# Tuning a nanobody against a hydrozoan glutaredoxin domain

The site on this target, a glutaredoxin domain-containing protein from Hydroidolina, posed a mixed chemical problem. Nonpolar side chains on a helix lay beside a loop with exposed backbone groups, and charged residues flanked both. A binder had to cover the greasy surface without stripping water from polar groups and leaving them unpaired.

Target sequence: MGNTLTNTSTSSTHIDEKINTNCIVVYSTTVCGFCTKAKRLMDEMGLQYSVVEIDRLSPSEGGVVSRSLTEKTNMRTVPQIFINGNLIGGYSELIALQRTGNLLRRVAECDVNCSK

Starting nanobody (VHH, 125 residues): QVQLVESGGGLVQTGGSLRLSCAASGRTSSLAFMGWFRQAPGKEREFVSSIYWKGGIQFYANSVKGRFTISRDNAKNTVYLQMNSLKAEDTAVYYCAAMTTVRGALTSKSTYAYWGQGTQVTVSS

This is the structural model for those sequences.
């Protein structure tokens, strides 16, 4: 009873901590084409982002992160991109925001970087 | 390295207009944002306006929206601040600022790595 709930809670707490202390967070795998495209777009725009490469975690840690992400976001795929603590979605949503200028507007409002 | 040189400050009457310029030199190909902060005597340096260098999207402090307009000329590596309907509270030293990496809030001075020496704007009645 406690271990499964504790593991999910602990991993969800780490996700919440990361997205609330970094303006842009990308949950990714190193072999994902859309993850590469998302990172490339942000690099070209000069945006700093934090990346969690789920396939670089241990199998048990990666499984817990994947389950916690799915519980939090209802998404099973990567990339999952957070800006200012809020999920924007995957690559399709990122590029749509970029095309309308709304990506930079969300980044401009970030206030998550300054707690310490 | 990026060097920033402001110009266009001066004395103007309330209700008047003034245009500030900031020319960038050095490694300007990597610029992400350029903009303006101001500092009145006894106050902290505060955000005024910023523009995305590669796409032209503009940002303004609430206190200047509708009165100030930021623009850019990429060919001259220059950003402009057109200040209309000037008020006494606009009196300040205006600083040009720039960043090459967006790592935090656009309104925070700590996000901007490069700064000019400032140009005085004085609004008198």
């Amino acid at each position: 009873m406690g271990n499964t709930l504790t593991n999910t809670s602990t991993s969800s707490t780490h996700i919440d901590e990361k997205i609330n202390t970094n303006c842009i967070v990308v949950y990714s795998t190193t072999v994902c084409g859309f993850c590469t495209k998302a990172k490339r777009l942000m690099d070209e725009m000069g945006l700093q982002y934090s990346v969690v490469e789920i396939d670089r975690l241990s199998p048990s840690e990666g499984g817990v992160v994947s389950r916690s992400l799915t519980e939090k976001t209802n998404m099973r795929t990567v990339p999952q991109i957070f800006i200012n603590g809020n999920l924007i979605g995957g690559y399709s949503e990122l590029i749509a925001l970029q095309r309308t200028g709304n990506l930079l507007r969300r980044v401009a409002e970030c206030d998550v970087n300054c707690s310490k | 390295q990026v060097q920033l040189v402001e110009s266009g400050g001066g004395l103007v009457q309330t209700g008047g207009s003034l245009r500030l310029s900031c020319a960038a030199s050095g490694r300007t190909s990597s610029l992400a944002f350029m903009g303006w902060f101001r500092q009145a005597p006894g106050k902290e340096r505060e955000f005024v306006s910023s523009i995305y260098w590669k796409g032209g999207i503009q940002f303004y402090a609430n206190s200047v929206k509708g009165r100030f307009t930021i623009s850019r000329d990429n060919a001259k590596n220059t950003v402009y601040l057109q200040m209309n309907s000037l008020k006494a509270e606009d009196t300040a030293v205006y600083y040009c600022a720039a960043m090459t990496t967006v790592r935090g809030a656009l309104t925070s001075k700590s996000t901007y790595a490069y700064w000019g020496q400032g140009t005085q704007v004085t609004v008198s009645s």

All structures and binding effects below were inferred by computation, and none was measured. Residues are numbered sequentially along each chain, without an antibody numbering scheme.

In the starting model, the nanobody's Phe33 (CDR1) and Tyr52, Ile57 and Phe59 (CDR2) gathered around target Leu104, while its Lys54 hydrogen-bonded to the backbone of target Glu44. From CDR3, Val102 paired its backbone with target Gly46 and Gln48, Thr101 and Arg103 rested on Gln48, and Leu106 lay against target Ala108. This design was the first lead, and each mutant was built on the current lead and compared with it.

## Mutant 1: Ala32→Val

Ala32→Val, in CDR1, was predicted to improve binding. Alanine had only grazed target Met45, and valine grazed both Met45 and Gly46. The contact remained light, but a compact nonpolar branch may have filled a little more of the space beside the glycine, which has no side chain to keep a neighbor away. Val32 was carried forward.

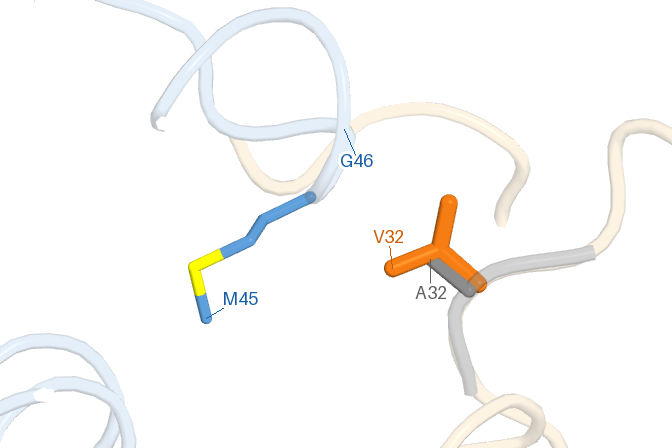
Ala32→Val beside target Met45 and Gly46, with the old side chain in gray, the new one in orange and target residues in blue. Here and below, any dashes link polar atoms that lie close in one sampled model; the text counts only contacts that most of the models share.

## Mutant 2: Ser108→Arg

Predicted binding improved again with Ser108→Arg in CDR3. Serine had made no consistent contact, whereas the longer arginine just reached target Val112. Nearby, the nanobody's Leu106 gained a backbone-to-backbone hydrogen bond with target Ala108. Arginine may have helped seat this stretch of the loop, and its positive charge could suit the neighborhood of target Asp111, although no salt bridge appeared. This mutant became the current lead.

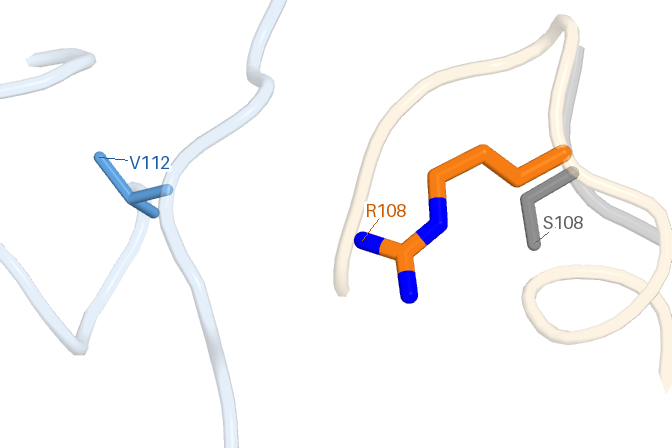
Ser108→Arg, shown with target Val112.

## Mutant 3: Val32→Ile

Lengthening the CDR1 residue through Val32→Ile was predicted to impair binding. In the current lead, valine had settled against target Gly46, and isoleucine sat against the same residue. The contacts therefore did not explain the loss, though the extra carbon may have been awkward to fit so near the target backbone. Val32 stayed.

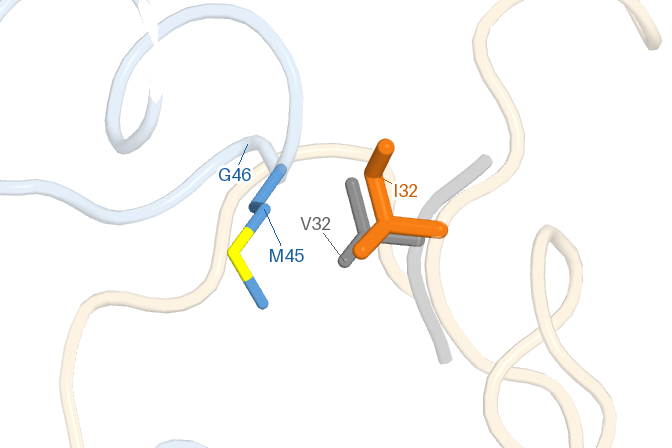
Val32→Ile near target Met45 and Gly46.

## Mutant 4: Thr101→Leu

The CDR3 substitution Thr101→Leu was predicted to improve binding. Both side chains lay against target Gln48, so the chemistry changed while the partner stayed the same. Glutamine has a nonpolar stem beneath its amide, and leucine plausibly covered that stem better than the shorter, hydroxyl-bearing threonine. Leu101 joined the lead.

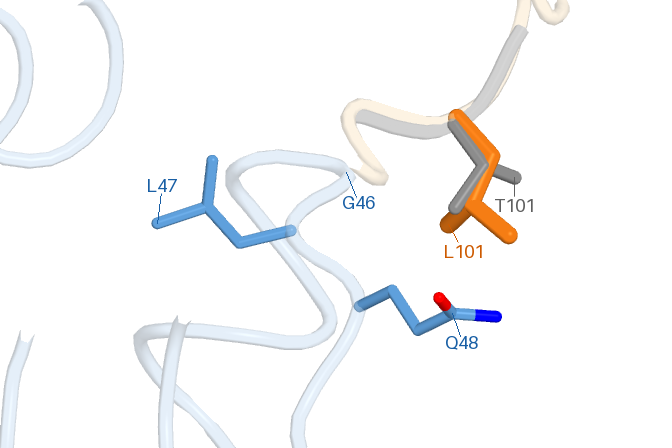
Thr101→Leu alongside target Gly46, Leu47 and Gln48.

## Mutant 5: Leu101→Ile

Leu101→Ile left predicted binding essentially unchanged. Isoleucine took over leucine's contact with target Gln48, offering the same amount of hydrocarbon with a different branch point. This CDR3 position seemed indifferent to the exact shape of an aliphatic side chain of that size. The lead kept Leu101.

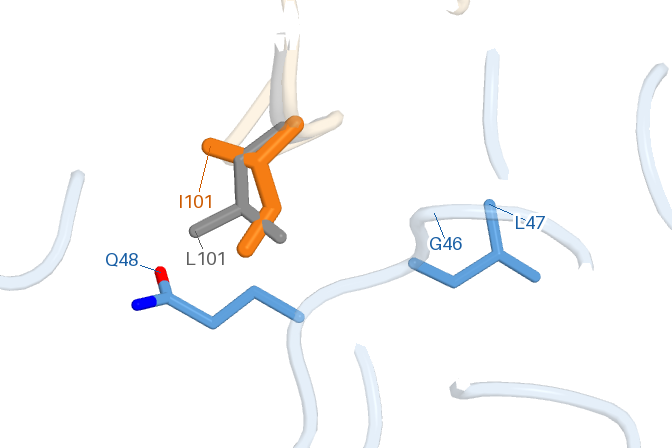
Leu101→Ile alongside target Gly46, Leu47 and Gln48.

## Mutant 6: Val32→Asn

Val32→Asn was predicted to impair binding severely. Where valine had rested on target Gly46, asparagine only brushed Met45 and Gly46. The nanobody's Val102 picked up a contact with Gly46, which evidently did not compensate. An amide is costly to remove from water unless it finds a hydrogen-bond partner, and this one found none on the target. The substitution was dropped.

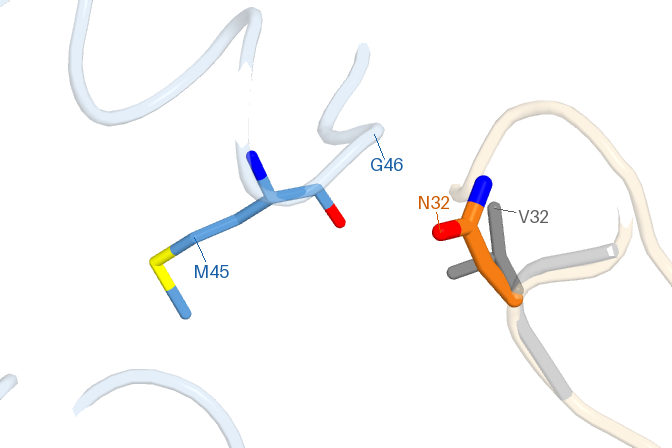
Val32→Asn near target Met45 and Gly46.

## Mutant 7: Phe33→Trp

A large loss of predicted binding followed Phe33→Trp in CDR1. Phenylalanine had been part of the cluster around target Leu104, but the tryptophan mutant could not be placed reliably on the target, so its contacts were unknown. The larger indole ring may have crowded the cluster or disturbed the nanobody's own loops. Phe33 was retained.

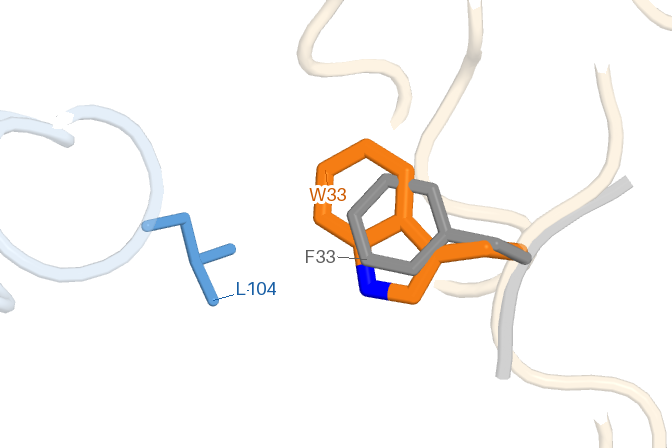
Phe33→Trp, shown with target Leu104.

## Mutant 8: Arg108→Leu

Replacing the CDR3 arginine through Arg108→Leu was predicted to impair binding. In the current lead, arginine lightly touched target Asp111 and Asn113, while leucine made no lasting contact. Serine had also done less well here, suggesting that reach, positive charge or both were useful at this polar edge. Arg108 remained in place.

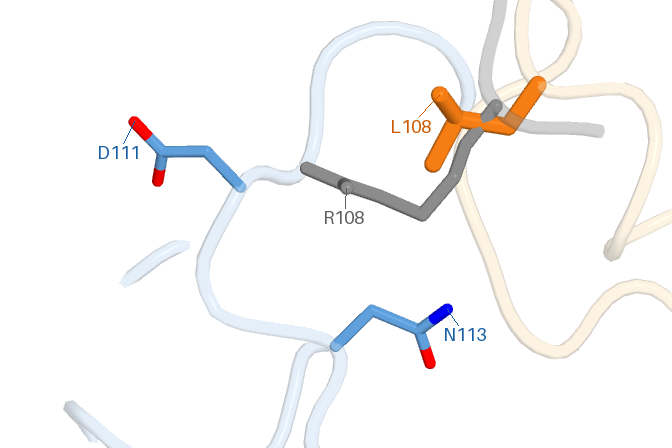
Arg108→Leu, shown with target Asp111 and Asn113.

## Mutant 9: Leu101→Asn

With Leu101→Asn, the prediction was for greatly impaired binding. Asparagine still lay against target Gln48, but the nanobody's Arg103 lost its contact with that residue. Because asparagine is roughly leucine's shape, polarity was the likelier cause. Together with the threonine and isoleucine results, this suggested that position 101 served as a nonpolar cover for the glutamine. Leucine was kept.

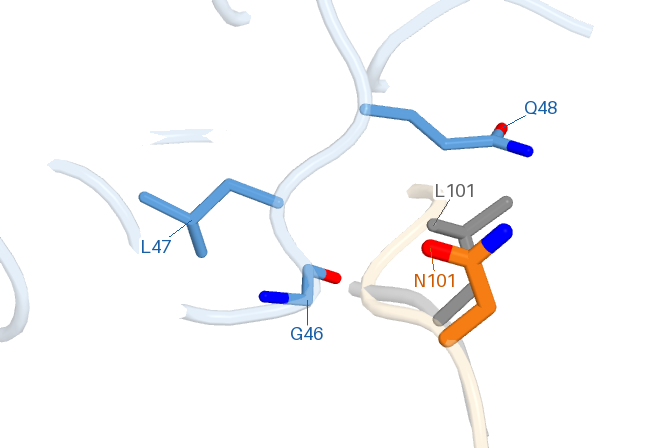
Leu101→Asn alongside target Gly46, Leu47 and Gln48.

## Mutant 10: Leu101→Ile and Val102→Ile

Combining Leu101→Ile and Val102→Ile in CDR3 was predicted to impair binding. Ile101 stayed on target Gln48. Ile102 preserved the backbone hydrogen bonds to target Gly46 and Gln48 and the contact with Leu47, and it also leaned on Gly46. Elsewhere, the nanobody's Ala105 gained a contact with target Cys110, while its Val32 lost Gly46.

Leu101→Ile alone had been neutral on the same lead, which pointed to Val102→Ile or to the pairing. Isoleucine at 102 may have displaced Val32 from the glycine. Neither substitution was adopted.

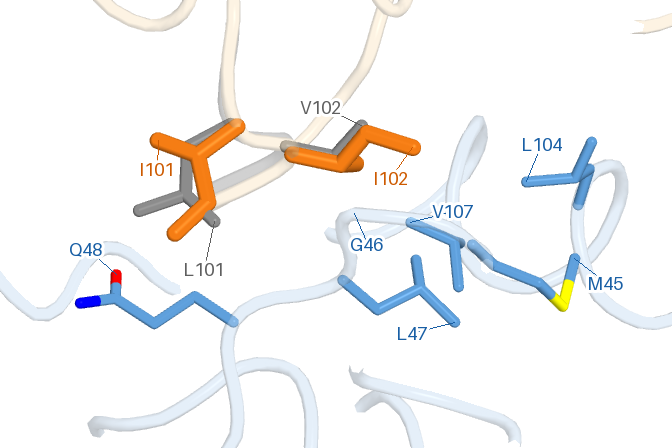
Leu101→Ile and Val102→Ile among target Met45, Gly46, Leu47, Gln48, Leu104 and Val107.

## Mutant 11: Tyr52→Asp

Tyr52→Asp, in CDR2, was predicted to impair binding sharply. Aspartate still touched target Leu104, but it offered a small charged group where there had been a broad aromatic face. The nanobody's Val32 also came away from target Gly46, and its Lys54 lost the hydrogen bond to the backbone of target Glu44. A carboxylate was probably a poor neighbor for leucine, and losing the ring seemed to loosen the surrounding interface. The lead retained Tyr52.

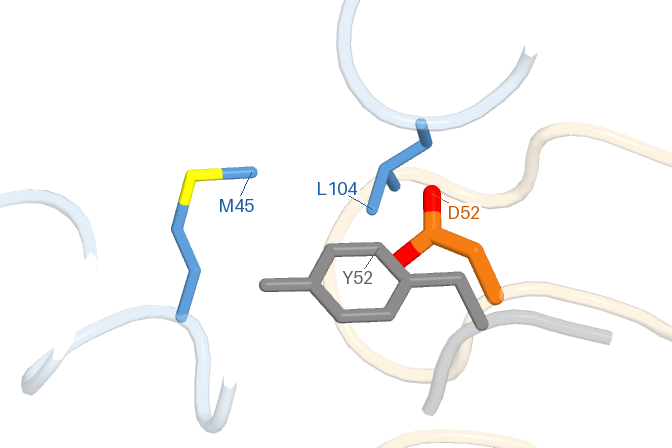
Tyr52→Asp, shown with target Met45 and Leu104.

## Mutant 12: Val102→Phe and Arg103→Thr

Together, the CDR3 substitutions Val102→Phe and Arg103→Thr were predicted to improve binding. Phe102 kept the backbone pairing with target Gly46 and Gln48 and the contact with Leu47. It also extended to target Leu104, Val107 and Ala108, bridging the loop and the helix. Thr103 rested on Gln48 as arginine had.

The rest of the interface shifted. The nanobody's Gln58 gained a backbone hydrogen bond to target Arg105, and its Gly104 and Leu106 formed backbone hydrogen bonds with target Asp111. In exchange, Phe33 left target Leu104, and Leu106 gave up both its packing and its hydrogen bond with target Ala108.

An aromatic ring reaching into a nonpolar patch was a plausible source of the gain, but neither substitution was tested alone, so the credit belonged to the pair. Both passed into the new lead.

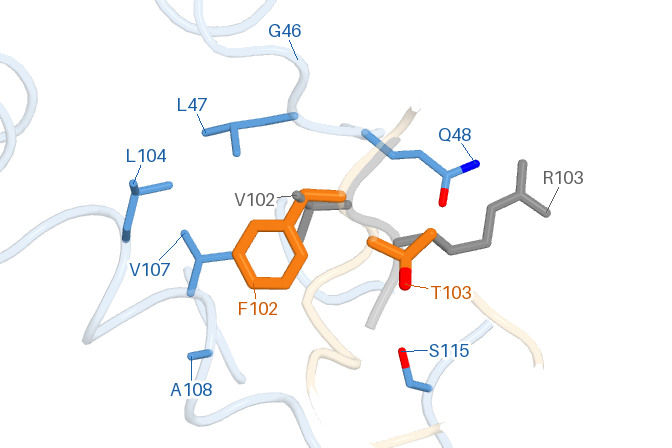
Val102→Phe and Arg103→Thr, with target Gly46, Leu47, Gln48, Leu104, Val107, Ala108 and Ser115.

## Mutant 13: Val32→Ser

Predicted binding was heavily impaired by Val32→Ser. Serine only skimmed target Gly46, where valine had fitted against it. The nanobody's Leu101 gained a contact with that glycine, and its Gln58 lost the hydrogen bond to target Arg105. Valine had now outperformed alanine, isoleucine, asparagine and serine, consistent with a small space that favored a close nonpolar fit. It stayed in the lead.

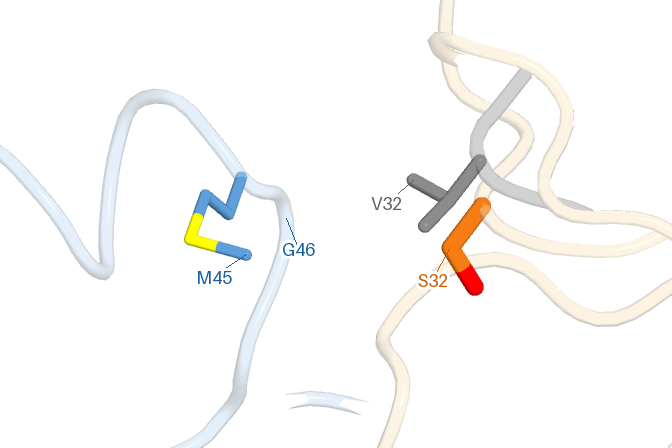
Val32→Ser near target Met45 and Gly46.

## Mutant 14: Val32→Ile and Ile57→Phe

Pairing Val32→Ile in CDR1 with Ile57→Phe in CDR2 was predicted to impair binding greatly. Each new side chain kept its predecessor's partners: target Gly46 for Ile32, and target Gly101 and Leu104 for Phe57. However, the nanobody's Gln58 lost its hydrogen bond to target Arg105, and its Gly104 and Leu106 lost theirs to target Asp111.

The added bulk may have shifted the nanobody enough to break those bonds. Val32→Ile had already been unfavorable in an earlier lead, so the loss could not be assigned to Phe57 alone. The current lead was unchanged.

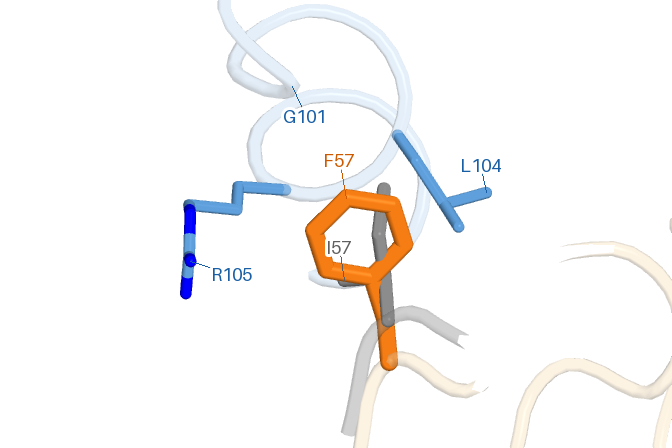
Ile57→Phe, shown with target Gly101, Leu104 and Arg105.

## Mutant 15: Tyr52→Lys and Ala105→Gly

The combination of Tyr52→Lys in CDR2 and Ala105→Gly in CDR3 was predicted to impair binding severely. In the current lead, Tyr52 lay on target Leu104 and hydrogen-bonded to the backbone of Met45, while Ala105 grazed target Asp111. The mutant yielded no dependable model of the complex.

Trading the ring for a charged group echoed the aspartate result, but glycine could also have made CDR3 too flexible. The effects could not be separated, and both substitutions were discarded.

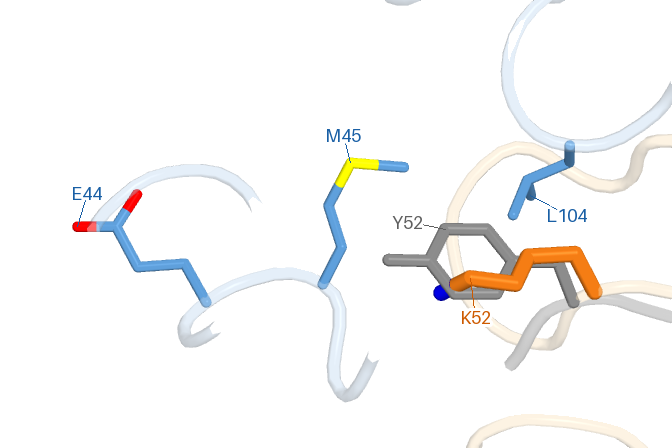
Tyr52→Lys, shown with target Glu44, Met45 and Leu104.

## Mutant 16: Gly104→Ile

Gly104→Ile, in CDR3, was predicted to impair binding by a wide margin. The nanobody's glycine had formed a backbone-to-backbone hydrogen bond with target Asp111, and with isoleucine the binding arrangement became too uncertain to interpret. Glycine permits close approach and unusual backbone angles, and a bulky β-branched residue could have prevented either. Gly104 was kept.

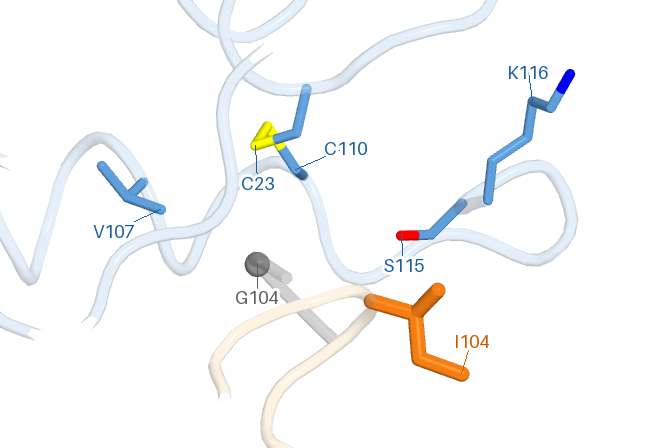
Gly104→Ile laid onto the earlier design's pose, with target Cys23, Val107, Cys110, Ser115 and Lys116.

## The final design

Mutant 12 was the best design overall, carrying Ala32→Val, Thr101→Leu, Val102→Phe, Arg103→Thr and Ser108→Arg. It was predicted to bind far better than the starting nanobody, and its interface was modelled with confidence.

Final sequence: QVQLVESGGGLVQTGGSLRLSCAASGRTSSLVFMGWFRQAPGKEREFVSSIYWKGGIQFYANSVKGRFTISRDNAKNTVYLQMNSLKAEDTAVYYCAAMTLFTGALTRKSTYAYWGQGTQVTVSS

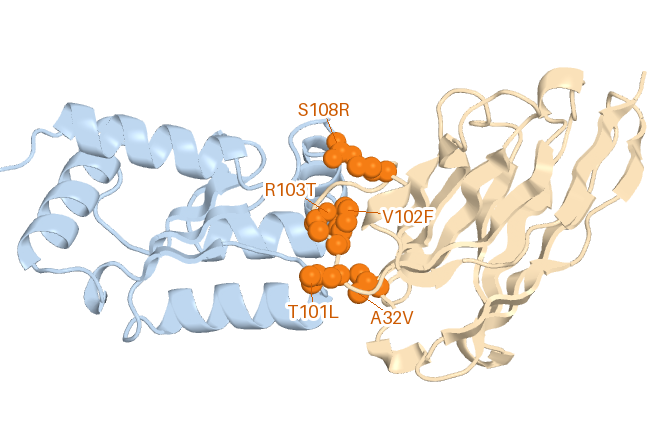
The whole final complex, with the target in pale blue, the nanobody in pale orange and side chains that differ from the start as orange spheres.

## What this target wants from a binder

The predictions favored nonpolar coverage of the helix around target Leu104, supplied by the nanobody's Tyr52, Ile57, Phe59 and Phe102. Tyrosine suited position 52, where it both covered the leucine and bonded to the backbone of target Met45. Phenylalanine at 102, introduced together with Thr103, linked the helix to target Leu47. Along that target loop, the models preferred valine at nanobody position 32 against Gly46, and leucine or isoleucine at 101 against Gln48.

Hydrogen bonds involving backbone atoms surrounded this core. The nanobody's Lys54 bonded to target Glu44, Gln58 to Arg105, and Phe102 to Gly46 and Gln48. Its Gly104, Leu106 and Thr107 all engaged target Asp111. Glycine was favored over isoleucine at nanobody position 104, and arginine over serine or leucine at 108, although Arg108 was not among the firm contacts of the final model.

The predictions argued against polar side chains at nanobody positions 32 and 101 and against charge in place of Tyr52. They also disfavored extra bulk at 32, 33 and 104, and Ile102 and Phe57 each fared poorly in the pairing tested. Within this set, the best modelled binding came from closely fitted nonpolar side chains that left the backbone free to make its hydrogen bonds.